# Mutational analysis of a minibinder against tRNA 2-thiouridine synthesizing protein B

The target was tRNA 2-thiouridine synthesizing protein B from Acinetobacter rudis.

Target sequence: MTSPDKSLYLVQSDYEKTLPILERIETIYSENDSIILMGEAVLHYMNQFLIEKSRIYILESELGLLNEELAPSHIKLLNSSQFADLVLEYNRCITFK

Starting binder sequence: MSEEEEEEEFEEMFLSLFSEASPEERRKFMKVFVKLYLSFFIGVDPGEVDLDVKELFPDFNEEDDEEALKKKFKEAKEKIKKKVLGQ

Folding the sequences together gives this model.
Amino acid sequence: MTSPDKSLYLVQSDYEKTLPILERIETIYSENDSIILMGEAVLHYMNQFLIEKSRIYILESELGLLNEELAPSHIKLLNSSQFADLVLEYNRCITFK
Amino acid sequence: MSEEEEEEEFEEMFLSLFSEASPEERRKFMKVFVKLYLSFFIGVDPGEVDLDVKELFPDFNEEDDEEALKKKFKEAKEKIKKKVLGQ
Repeated sequence: MTSPDKSLYLVQSDYEKTLPILERIETIYSENDSIILMGEAVLHYMNQFLIEKSRIYILESELGLLNEELAPSHIKLLNSSQFADLVLEYNRCITFK
Repeated sequence: MSEEEEEEEFEEMFLSLFSEASPEERRKFMKVFVKLYLSFFIGVDPGEVDLDVKELFPDFNEEDDEEALKKKFKEAKEKIKKKVLGQ
């Protein structure tokens, strides 16, 4: 049995668009999927859908947007190399703007 | 906002990542660029396309400045469109 496909969601949307996008992702999200929040979408890091997930990522360079000294426990930080490795791990990448 | 402006913003993000990357990391980022460009701008599953990164980026130079890299990204985009869309 081959492993099920898994998806990486890259959310680069404006702040106002991000909530509907997360709601759309919630309807198709499976347990092995991962989400990267980028740009203004980072400001949604405490969304209730995301808090209970283990594969939620933010770029280390954007940590200052969180208005906290440390990322919350559900958020994993990526440097540039880790970002590239994560993207290459997934067969399917879906971008939201 | 036009799709051309979105492609330019995407390219500028990658140029920023490249400028901070080591030479080994730059080769990895070329693979990432191709993968994300296919999925986001072409709309094709990267796993369904047989593209060789070496063919898309034949001459990588550690001394390439930002303008040279931008030209190489533009050339790679045109090669991708030609192979995948027949354009």

All target–binder structures were computed models, and every binding outcome was predicted from them rather than measured.

## K35L

The K35L variant ranked worse than the starting design, which remained the parent. Lys35, in the binder's second helix, had hydrogen-bonded to the backbone of target Val87, Leu88 and Tyr90 while lying against Cys93. Leucine has no side-chain donor to offer these backbone groups, which may explain why the variant could not be placed reliably on the target.

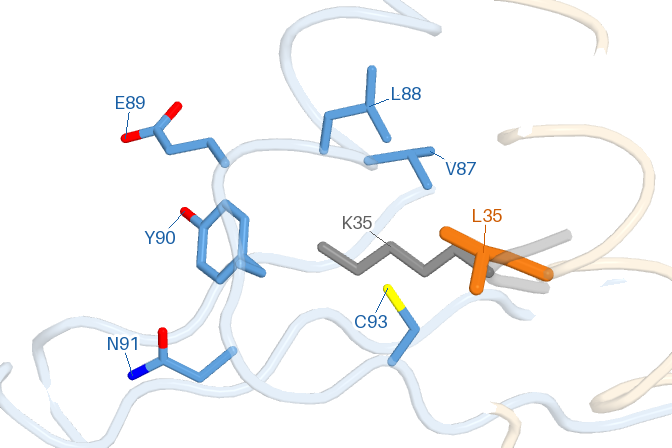
K35L near target Val87, Leu88, Tyr90 and Cys93, with the old side chain gray, the new one orange and target residues blue. Each close-up shows one of several predicted models, with close polar atoms joined by dashes; some don't hold up in repeat predictions, and the text doesn't count them.

## V32A

V32A left the ranking about level, and the parent was retained. Like the valine it replaced in the second helix, alanine rested on target Ala84, Val87 and Leu88. Nearby, binder Lys28 added packing against target Asp85, and binder Phe29 against target Ser81. This nonpolar patch apparently tolerated a smaller side chain.

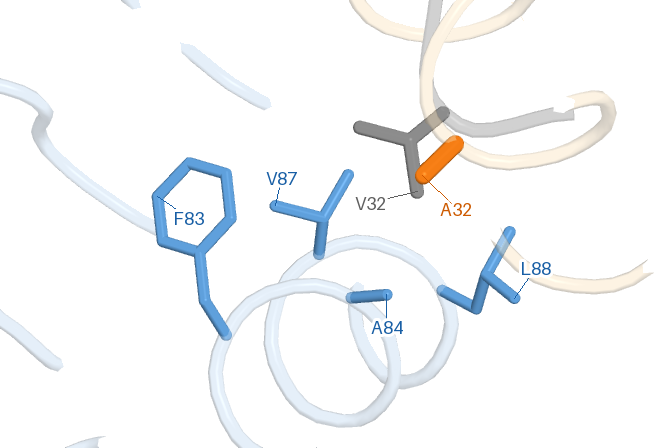
V32A beside target Ala84, Val87 and Leu88.

## M13F/S39E

The double mutant M13F/S39E was predicted to bind far better and became the parent. In the first helix, Met13 had only grazed target Gln12 and Met38, whereas phenylalanine settled against Met38, Leu59 and Phe83, a hydrophobic group well suited to an aromatic ring. In the second helix, Glu39 preserved the serine's hydrogen bond to the backbone of target Cys93 and also packed against that residue. Either change, or both, could have produced the gain.

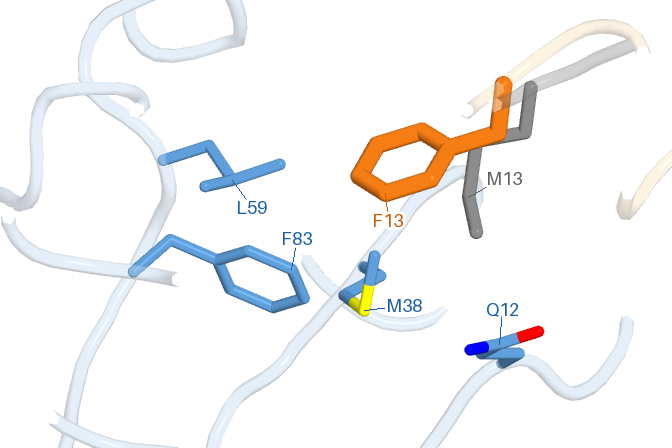
M13F among target Gln12, Met38, Leu59 and Phe83.

## K35M

K35M ranked far worse than the new parent and was discarded. The parent's Lys35 lay against target Val87 and hydrogen-bonded to the backbone of Tyr90, but the methionine variant yielded no dependable binding arrangement. Methionine approximates lysine's length and flexibility without its amino group. Together with K35L, this suggested that a greasy side chain could not replace the charged, hydrogen-bonding tip.

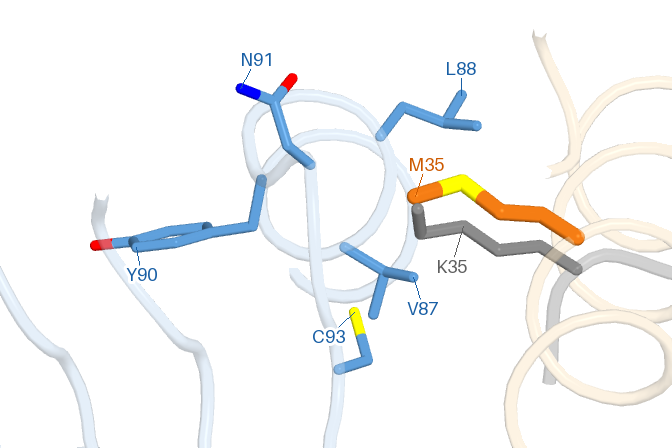
K35M near target Val87, Tyr90 and Cys93.

## K28Q

Predicted binding was far worse with K28Q, so lysine was kept. From the second helix, Lys28 had formed a salt bridge with target Asp85, hydrogen-bonded to Ser81 and laid its aliphatic stem over Ala84 and Leu88. Glutamine offered only a hydrogen bond to Asp85. The loss of charge pairing and packing probably outweighed a salt bridge that appeared elsewhere, between binder Glu9 and target Lys97.

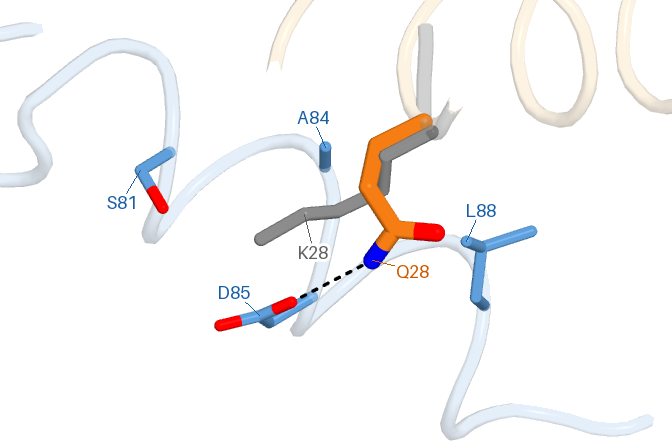
K28Q beside target Ser81, Ala84, Asp85 and Leu88.

## F40Y

F40Y ranked better and was carried forward, joining M13F and S39E in the parent. Both aromatic residues at this second-helix position packed against target Thr95 and Lys97, so the contacts did not account for the improvement. Tyrosine's hydroxyl may suit these polar neighbours, although no new hydrogen bond was seen.

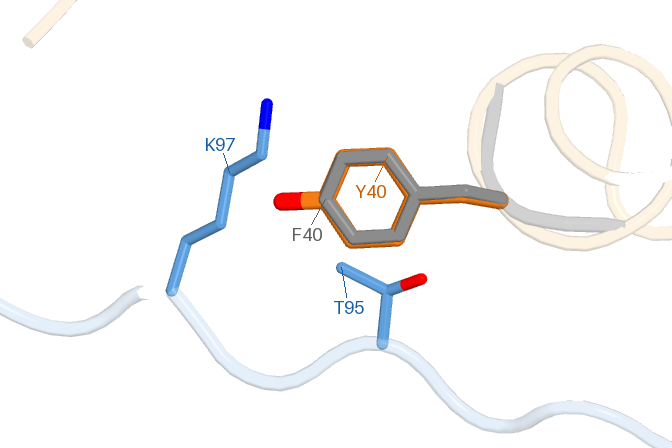
F40Y against target Thr95 and Lys97.

## F29Q/L36K

Combining F29Q with L36K gave a far worse ranking, and neither mutation was kept. Along the second helix, Phe29 had covered target Ser80 and Ala84, while Leu36 had nestled against Leu10, Val87 and Cys93. The variant's position on the target was uncertain. Both mutations replaced hydrophobic packing residues with polar ones, and burying a lysine would plausibly be costly, but their effects could not be separated.

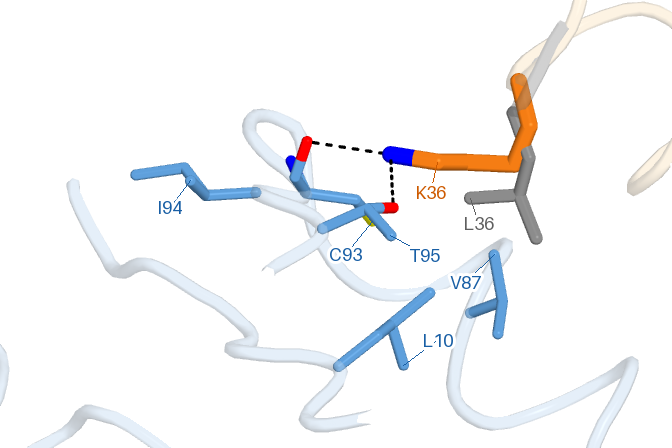
L36K near target Leu10, Val87 and Cys93.

## L17K/Y40R

The L17K/Y40R variant was predicted to bind worse, leaving the parent in place. Leu17, in the first helix, had packed against target Phe83; lysine instead hydrogen-bonded to Ser80. Arg40 maintained packing on target Thr95 and Lys97 but brought its positive charge close to that of Lys97. Binder Phe13 also lost contact with target Leu59, while binder Glu9 paired with target Lys97. Reduced hydrophobic packing and charge repulsion were both possible causes.

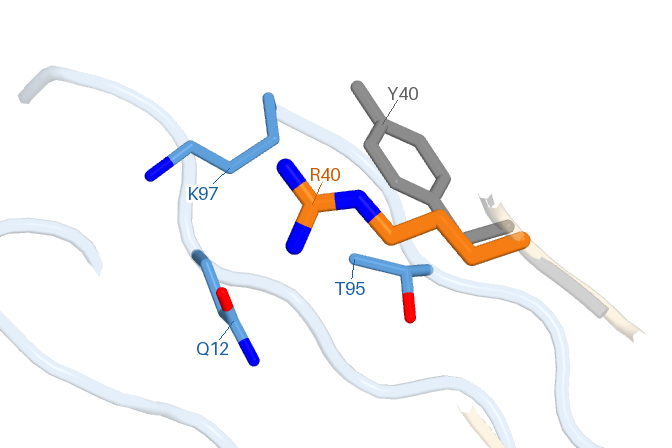
Y40R beside target Thr95 and Lys97.

## F13Y/E39R

F13Y/E39R ranked far worse and was set aside. In the parent, Phe13 contacted target Met38, Leu59 and Phe83, and Glu39 packed on Cys93 and bonded to its backbone. No trustworthy complex emerged for the variant. A hydroxyl may have been unwelcome in the hydrophobic patch, or arginine unable to accept a backbone hydrogen bond as glutamate can, but neither explanation was tested alone.

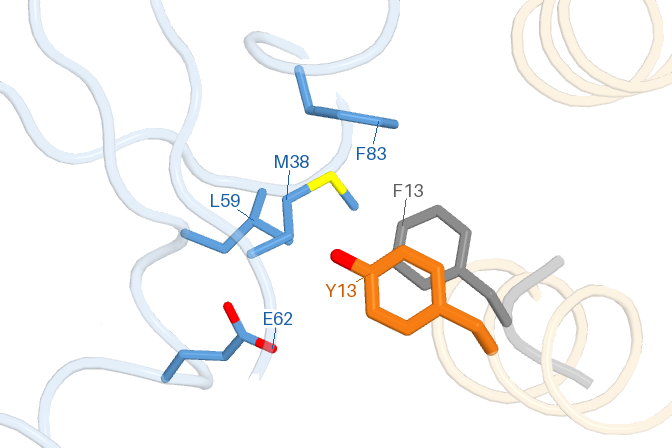
F13Y near target Met38, Leu59 and Phe83.

## F13L/K35R

With F13L/K35R, predicted binding was far worse, and the parent was unchanged. Leu13 reached only target Met38, giving up the ring's contacts with Leu59 and Phe83. Arg35 retained the lysine's hydrogen bonds to the backbone of target Tyr90 and Asn91, but packed against Leu88 instead of Val87 and Cys93. Binder Glu39 also lost its bond to the target Cys93 backbone. Conserving hydrophobicity at one position and charge at the other was thus insufficient, perhaps because shape mattered too.

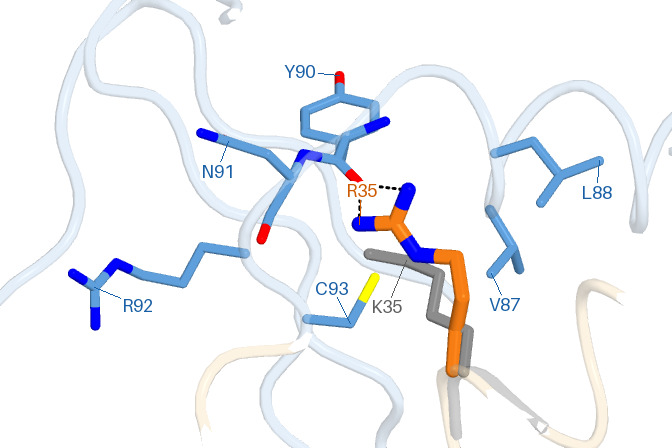
K35R beside target Val87, Leu88, Tyr90, Asn91 and Cys93.

## E6D/V32I

E6D/V32I ranked about the same as the parent and was not adopted. Position 6, in the first helix, made only glancing contact with target Lys97 as either acidic residue. Ile32 kept the valine's contacts with target Ala84, Val87 and Leu88 and extended to Phe83, and binder Glu9 formed a salt bridge with target Lys97. These additions brought no evident benefit. Alongside V32A, the result suggested some latitude in size at position 32.

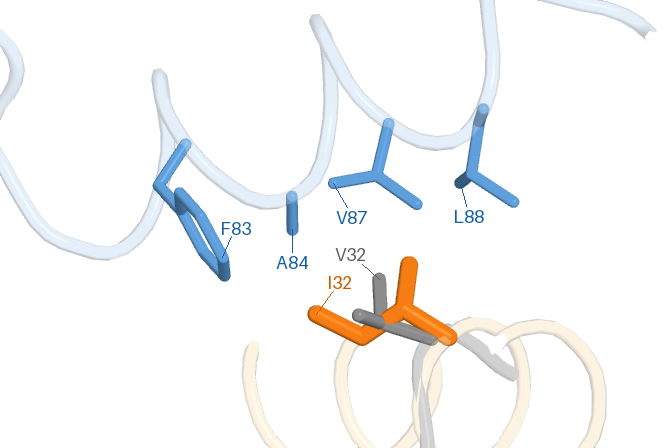
V32I against target Phe83, Ala84, Val87 and Leu88.

## A21T

A21T ranked worse, so the parent retained alanine. Ala21, in the loop between the binder's first and second helices, had no persistent target contact, and threonine merely brushed target Ser80. Binder Glu20 and Glu25 gained hydrogen bonds to target Ser80 and Ser81, respectively, and binder Lys28 gained packing on target Asp85. The added contacts left the decline unexplained.

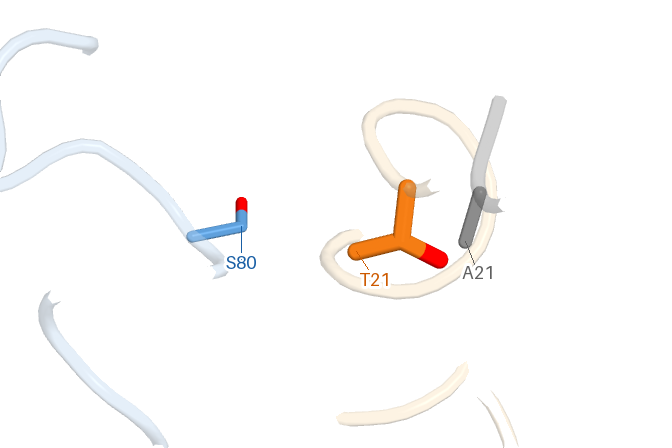
A21T near target Ser80.

## Y40R

On its own, Y40R made little difference to predicted binding, and tyrosine was retained. Arginine packed against target Thr95 but no longer against Lys97, and the close approach of like charges seen in L17K/Y40R was absent. An aromatic ring therefore seemed dispensable here. The comparison also pointed to L17K as the likelier liability in that double mutant, although an effect of the combination could not be excluded.

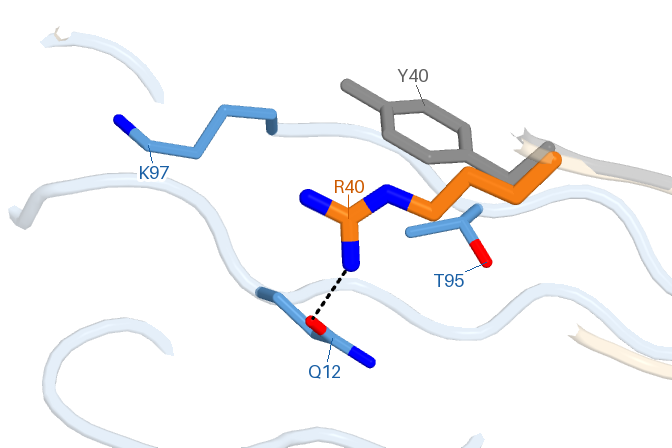
Y40R near target Thr95 and Lys97.

## K31E/L36I

The K31E/L36I pair ranked worse and was not carried forward. Position 31, in the second helix, packed against target Leu88 despite the charge reversal. Ile36 still met target Leu10 and Val87 but lost the leucine's contact with Cys93. Isoleucine branches closer to the backbone and may have filled this site less well, though the altered charge at position 31 could also have contributed.

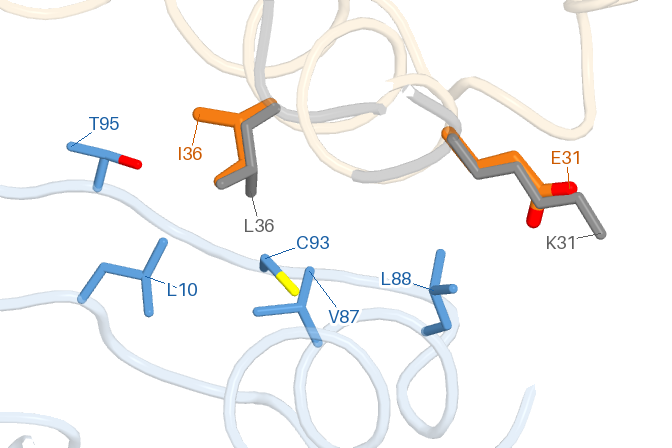
K31E and L36I beside target Leu10, Val87, Leu88 and Cys93.

## F13Y/E39M

F13Y/E39M was predicted to bind worse than the parent, which was kept. Tyr13 only skimmed target Met38, Leu59 and Phe83, where phenylalanine had packed. Met39 lay against target Arg92 and Cys93 but lacked the hydrogen bond to the Cys93 backbone. Binder Lys35 also shifted, gaining a backbone bond to target Val87 while losing its packing there and its bond to the Asn91 backbone. Looser hydrophobic packing and altered hydrogen bonding may both have contributed.

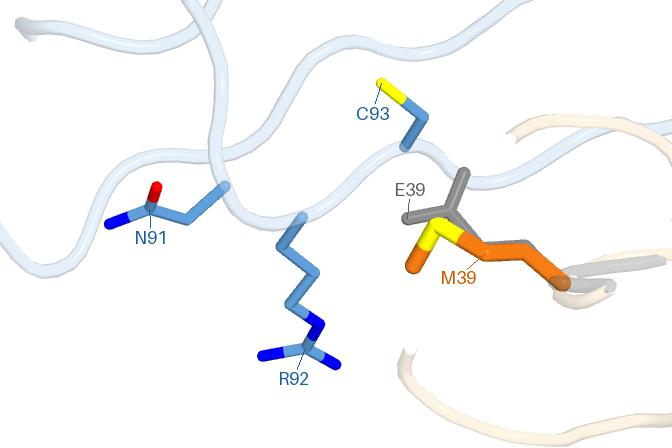
E39M beside target Arg92 and Cys93.

## A21T/S22P

A21T/S22P ranked better and became the parent. Neither original loop residue had contacted the target consistently, and Pro22 did not either, but Thr21 now hydrogen-bonded to target Ser80. Binder Leu17 added packing on target Ser80, binder Glu25 bonded to target Ser81, and binder Lys28 bonded to that serine's backbone, while binder Phe13 lost contact with target Leu59. Since A21T alone had ranked worse, proline appeared to make the difference, possibly by restricting the loop and orienting the threonine. Whether S22P would help without A21T was not tested.

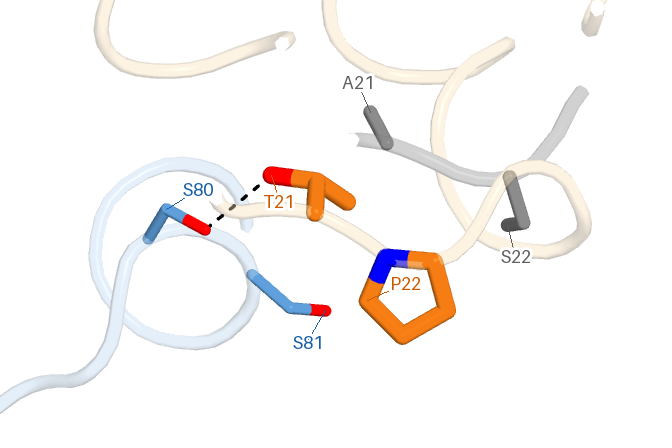
A21T and S22P near target Ser80 and Ser81.

## The resulting design and the target's preferences

The best design overall carried M13F/A21T/S22P/S39E/F40Y. It ranked far better than the starting design, and its interface was modelled with confidence.

Final binder sequence: MSEEEEEEEFEEFFLSLFSETPPEERRKFMKVFVKLYLEYFIGVDPGEVDLDVKELFPDFNEEDDEEALKKKFKEAKEKIKKKVLGQ

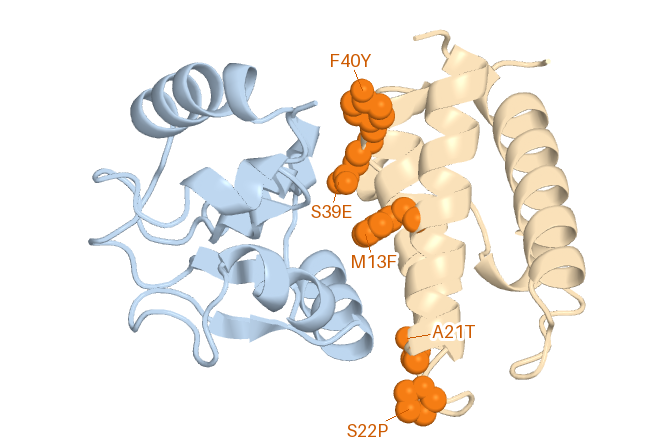
The whole final complex, with the target pale blue, the binder pale orange and side chains differing from the start shown as orange spheres.

The predictions favored hydrophobic coverage of the target helix bearing Phe83, Ala84, Val87 and Leu88, together with adjacent strand residues. Binder Phe13 covered target Met38 and Phe83, with binder Leu17, Phe29 and Leu36 extending the packed surface. Variants placing tyrosine or leucine at position 13, lysine at 17, glutamine at 29, or lysine or isoleucine at 36 all ranked worse, although each carried a second mutation. Position 32 accepted small to medium aliphatic residues.

Among polar contacts, the clearest preferences were for binder Lys28 opposite target Asp85 and binder Lys35 beside the backbone of the target's Tyr90–Asn91 loop; the predictions argued against neutral replacements for either. They also favored keeping a hydrogen-bonding partner for the target Cys93 backbone at binder position 39, such as glutamate. At position 40, beside target Thr95 and Lys97, tyrosine was preferred to phenylalanine, and arginine was tolerated. Finally, binder Thr21 facing target Ser80 was favored only when accompanied by Pro22.